Mutating a minibinder against a phage tail protein

The binder covers a largely nonpolar helical patch on a phage tail protein, together with neighbouring loops that carry both charged and hydrophobic side chains. It is an 88-residue minibinder that meets this surface with helices 1 and 4. Every structure and effect here is predicted, and nothing rests on measured binding.

Target sequence: MADRILVRQTALLDGLPMMNEIIEFTPPEITYKTADSEGSFVATDDTVGIEKLKWSLKVRGDHKKVSVSLAAFQMKPGQLNVDQKGKTTDGMLFHEAHSLFSKVTRVKKDAFKMGEKPSVTIEGVCTGYKLTDTGVLVHDINVDTGKTVVFGTDLMGEAGIL

Starting binder: SPYTDEELEQILLFLVGLIHRAFKDGKSKEEVLKIFDDHMRENLAGLKESYAKTLAEYVQRMANTDDKQERKKIWKEFKMYVVDILDQ

The two are predicted to dock like this:
Amino acid sequence: MADRILVRQTALLDGLPMMNEIIEFTPPEITYKTADSEGSFVATDDTVGIEKLKWSLKVRGDHKKVSVSLAAFQMKPGQLNVDQKGKTTDGMLFHEAHSLFSKVTRVKKDAFKMGEKPSVTIEGVCTGYKLTDTGVLVHDINVDTGKTVVFGTDLMGEAGIL
Amino acid sequence: SPYTDEELEQILLFLVGLIHRAFKDGKSKEEVLKIFDDHMRENLAGLKESYAKTLAEYVQRMANTDDKQERKKIWKEFKMYVVDILDQ
């Protein structure tokens, strides 16, 4: 399987382009609850048994300018879209489209290091996360509705097969 | 200035957030202007008059245009002006 090389990252904040260079995007990790729900999976319509969907976005830029751009997201959840585009080592194009319905929980000025341009780390917790990989649905999770599609599989449907 | 740097930053960021959400939620021109005026009166009465006037002019321009591309341009300028205030 050919390796993926990321060529371009862009972000939209409520449909408006973020103009900062994106250094790194850490998407939400899907982690299942284990304690009082041992044997429970994220496979219910009512409440998903998933740990908080945390993400981070590191951008090149000034802390004040980034904070102003994210002001609405610190108040209430908004729509963040992160698009990661590139090609494989054998020349095939890919597009990872992340859609997050999220509040921003922190806008951190990163340590200013000799020889490096300033950067800002943005952290948040989302209640909705959709990942489409080159047109194929990978994740579609909404903690408010209980929708739980993980790796293209509706966990409610998988439970019903047996 | 009647504000610490931290107080001014928080109040101005809150203003930016309020205006952003008012437009996203489809508030009328009158509603957007009222939201702005209420916030300025209640939380930014001590702001330097030149800053308050320029913020008001940006919000009025945004509220009075129906052209989506023109509003996006004014919105970018408004946000940059807020950054300029915070850098003074």

Each step mutates the reference, the best design so far, and is compared with it.

Step 1. Problem: Does the R21N variant bind less well than the starting reference? Solution: No, it is predicted to bind about as well, and R21 stays. On helix 1, asparagine still touches target K76 but loses arginine's contact with A72 and hydrogen bond to the P77 backbone. Binder D25 gains a salt bridge to target K76, perhaps offset by H20 and K24 loosening their hold on target D14.

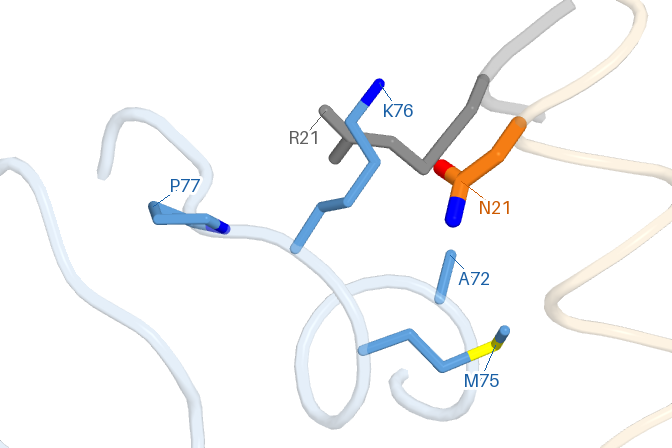
R21N is shown with the old side chain gray, the new one orange, and target A72, K76 and P77 blue. These views use one predicted model apiece and draw its polar contacts as dashes; the description keeps to bonds found in a majority of the models.

Step 2. Problem: What's the verdict on K76Y? Solution: Favourable: predicted binding improves, and this becomes the reference. The helix 4 lysine has no steady partner, whereas tyrosine rests against target M19, a plausible match of aromatic ring and methionine. Binder K72, W75 and K79 also gain contacts with that loop, although helix 1 loses some packing.

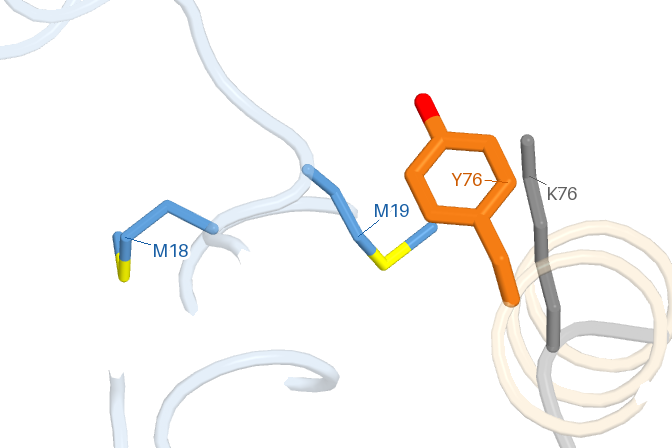
K76Y is shown beside target M18 and M19.

Step 3. Problem: Suppose R21K+Y76K is introduced. What happens to binding? Solution: It is predicted to weaken greatly, so neither mutation is kept. In the reference, R21 hydrogen-bonds to the target backbone at A72, K76 and P77, and Y76 touches target M19. The variant cannot be placed reliably. Step 2 suggests that losing tyrosine contributes, but R21K's share is unknown.

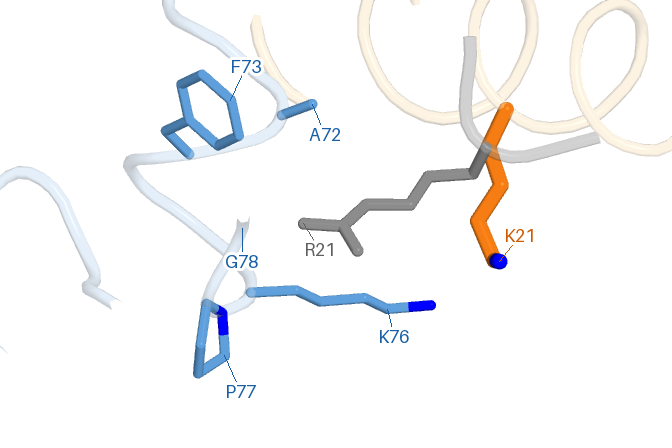
R21K is shown with target A72, K76 and P77.

Step 4. Problem: Would R21N be a setback with Y76 present? Solution: No, predicted binding improves, and N21 is adopted. Arginine's hydrogen bonds to the target backbone disappear, but asparagine touches target K76 and binder D25 again pairs with that lysine. Unlike in step 1, the contacts with target D14 survive, which may explain the difference.

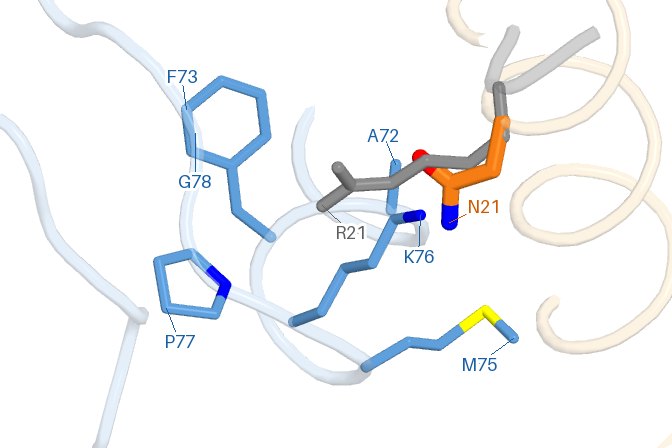
R21N appears beside target A72, M75, K76 and P77.

Step 5. Problem: Could you say whether K24V is favourable? Solution: It is not: predicted binding is far weaker, and K24 stays. This helix 1 lysine lies against target D14 and forms a salt bridge with it. Valine, short and uncharged, makes no lasting contact.

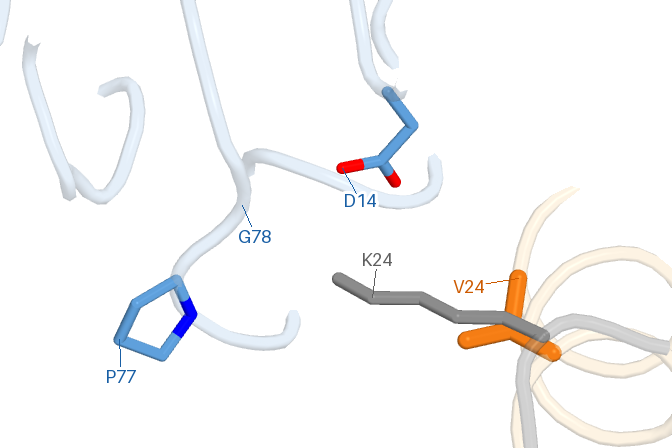
K24V is shown with target D14, P77 and G78.

Step 6. Problem: Does the K24T variant bind less well than the reference? Solution: Yes, far less well in the prediction, so it is dropped. Threonine only grazes target D14, and the salt bridge is gone. Polarity apparently cannot replace lysine's reach and charge.

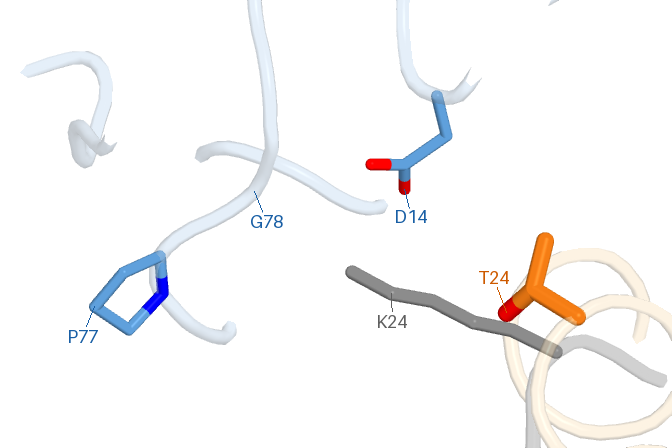
K24T is shown with target D14, P77 and G78.

Step 7. Problem: What's the verdict on V83Y? Solution: Unfavourable, with much weaker predicted binding, so V83 stays. On helix 4, valine nestles against target K65 and V68. The variant has no dependable modelled position, and the ring may simply be too large here.

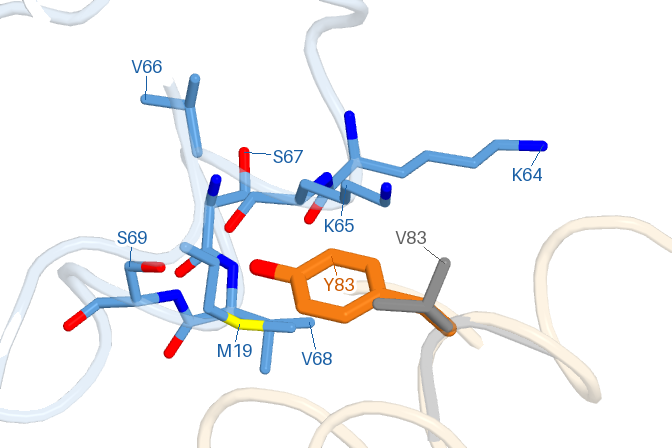
V83Y is laid onto the earlier design's pose, near target M19, K65 and V68.

Step 8. Problem: Suppose V16Y+L18I is introduced. What happens to binding? Solution: It is expected to fall sharply, and the pair is dropped. On helix 1 of the reference, V16 meets target V68 and A71, while L18 meets target M75. The variant's placement is uncertain. Tyrosine's bulk or isoleucine's branching could disturb this packing, but the effects are not separated.

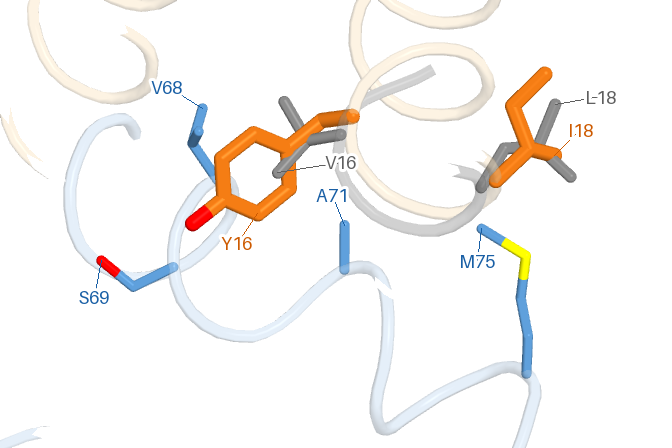
V16Y+L18I appears with target V68, A71 and M75.

Step 9. Problem: Would D25E set the binder back? Solution: No, predicted binding more or less stands still, and D25 stays. The longer acid on helix 1 keeps the salt bridge to target K76, although binder N21 loses touch with that lysine. Either acid seems to serve.

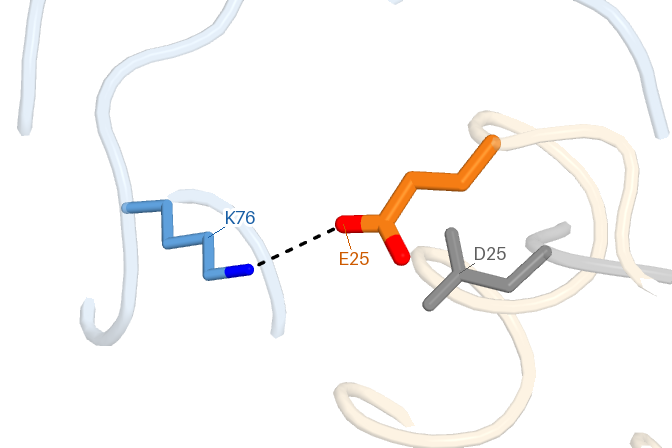
D25E is shown beside target K76.

Step 10. Problem: Is V16Y+N21Q a favourable change? Solution: No, computed binding is far worse, and neither is kept. In the reference, V16 touches target V68 and A71, and N21 touches target K76, but no trustworthy arrangement emerges for the variant. V16Y, shared with step 8, is the natural suspect, though neither step tests it alone.

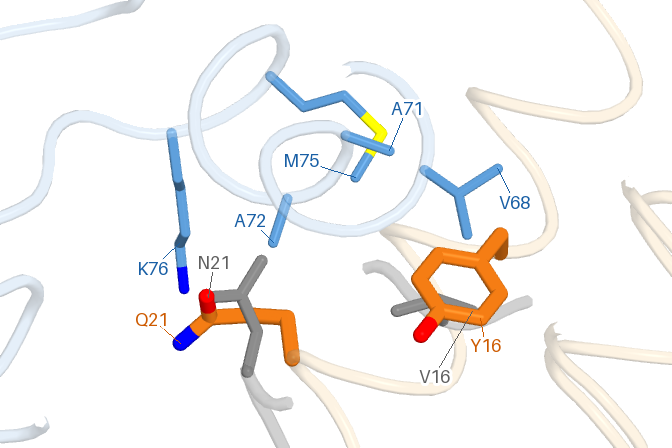
V16Y+N21Q appears with target V68, A71 and K76.

Step 11. Problem: Does the K24M variant bind less well than the reference? Solution: Yes, it is predicted to bind less well, so K24 remains. Methionine preserves the packing against target D14 but cannot form the salt bridge. The loss is smaller than with valine or threonine, suggesting that length and charge both count.

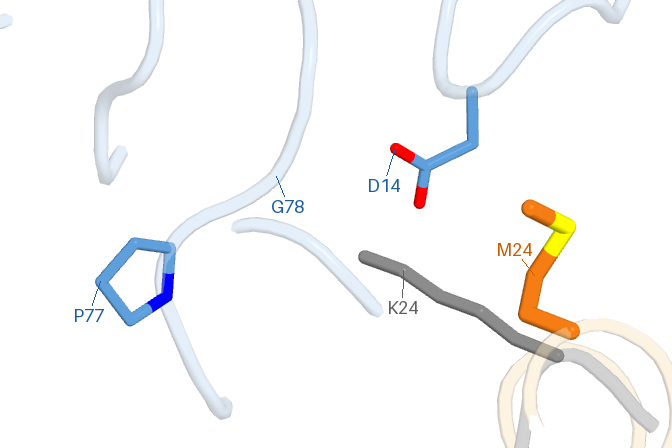
K24M is shown with target D14, P77 and G78.

Step 12. Problem: What's the verdict on L13V+D87N? Solution: Favourable: modelled binding improves, and both enter the reference. On helix 1, V13 keeps target S67 and A71 but releases V68. On helix 4, N87 gives up a salt bridge to target K64 and only brushes D62 and K64. New hydrogen bonds join binder E9 to target S67 and binder K24 to the target P77 backbone. These may outweigh the losses, but neither mutation can be credited alone.

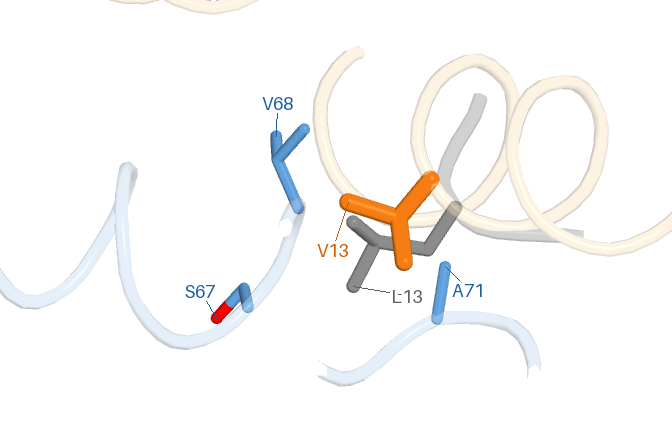
L13V is shown with target S67, V68 and A71.

Step 13. Problem: Suppose L86M is introduced. What happens to binding? Solution: It is predicted to weaken, and L86 stays. Near the end of helix 4, methionine keeps the packing and backbone hydrogen bond with target K64 and also reaches V68. Binder N87 gains a hydrogen bond to target K64 too. The cost may lie elsewhere, since binder H20 lets go of target D14 and binder E9 loses its bond to target S67.

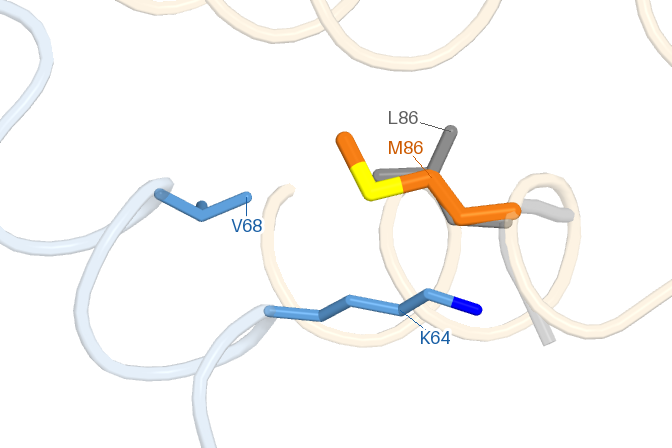
L86M appears near target K64 and V68, with the old binder laid onto the new pose.

Step 14. Problem: Would Y76F be a move backward? Solution: Yes, predicted binding worsens greatly, and Y76 stays. Phenylalanine loses tyrosine's contact with target M19, and binder W75 parts from target L16. The hydroxyl seems to matter, but the contacts do not show why.

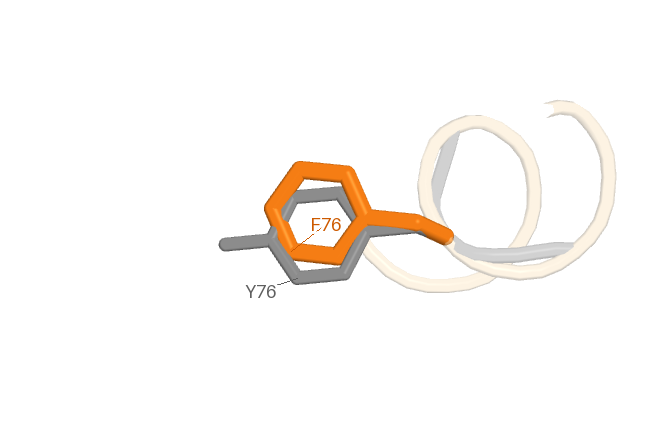
Y76F is shown with the old binder laid onto the new pose and no target residue close enough to draw.

Step 15. Problem: Could you say whether W75M+K79Q is favourable? Solution: Yes, predicted binding improves, and both are carried forward. These helix 4 positions keep their partners: target L16 for binder M75, and target M19 and V68 for Q79. Binder N21, K72 and Y76 gain contacts with target A72, G15 and P17 respectively, while binder E9, M80 and L86 lose some. Less bulk and charge may let the helix settle against the loop, though the individual contributions are unknown.

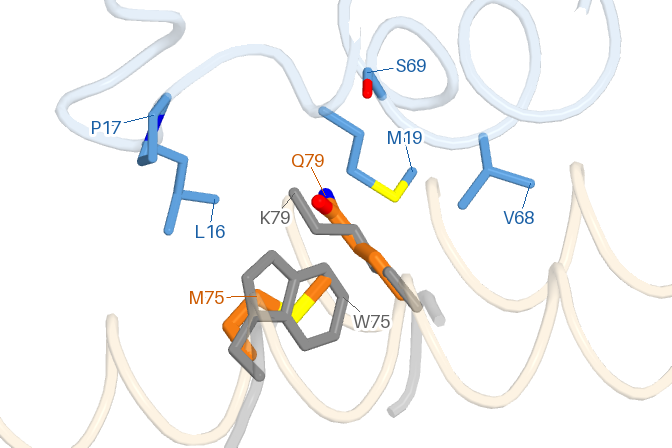
W75M+K79Q appears with target L16, P17, M19 and V68.

Step 16. Problem: Does the V16I variant bind less well than the reference? Solution: No, about as well by prediction, and V16 stays. Isoleucine meets the same target residues, V68 and A71, with small contact shifts elsewhere. An extra carbon seems tolerated but brings no clear benefit.

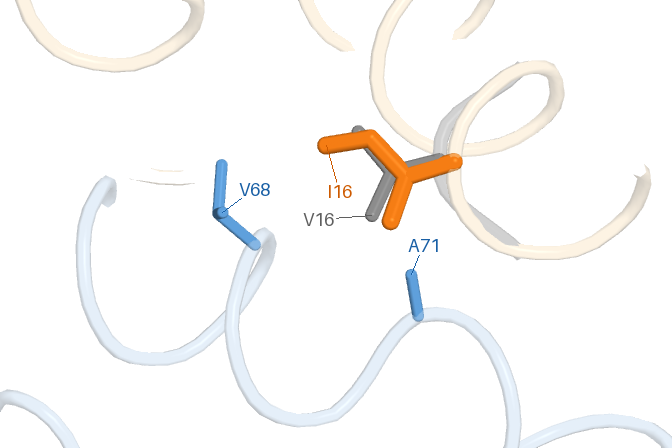
V16I is shown beside target V68 and A71.

The best design is the reference from step 15, carrying L13V+R21N+W75M+K76Y+K79Q+D87N. It is predicted to bind far better than the start, with a confidently modelled interface.

Final binder: SPYTDEELEQILVFLVGLIHNAFKDGKSKEEVLKIFDDHMRENLAGLKESYAKTLAEYVQRMANTDDKQERKKIMYEFQMYVVDILNQ

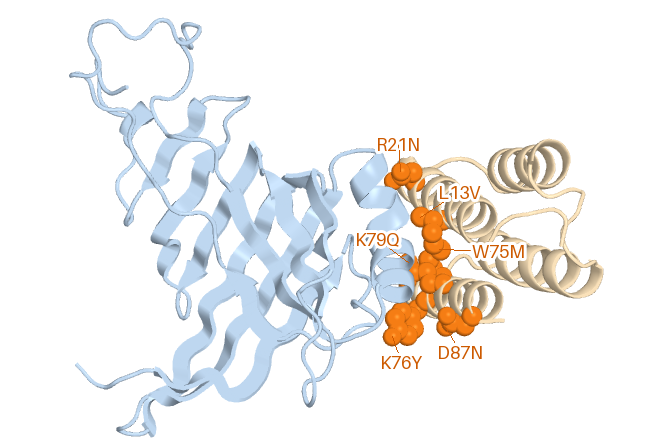
The whole final complex is shown with the target pale blue, the binder pale orange and side chains that differ from the start as orange spheres.

The predictions favour compact nonpolar side chains at binder positions 13, 16 and 83, against the target helix around V68 and A71, with F14 and L18 covering target M75. Beside this patch they favour polar partners: binder H20 and a long, positive K24 for target D14, and asparagine at 21 with either acid at 25 for target K76. On helix 4 they favour tyrosine at 76 against target P17 and M19, the binder M75 and Q79 pair along the same loop, and leucine at 86 beside target K64. A salt bridge from position 87 appears dispensable. They argue against short or uncharged residues at 24, phenylalanine or lysine at 76, methionine at 86, and tyrosine at 83 and probably at 16.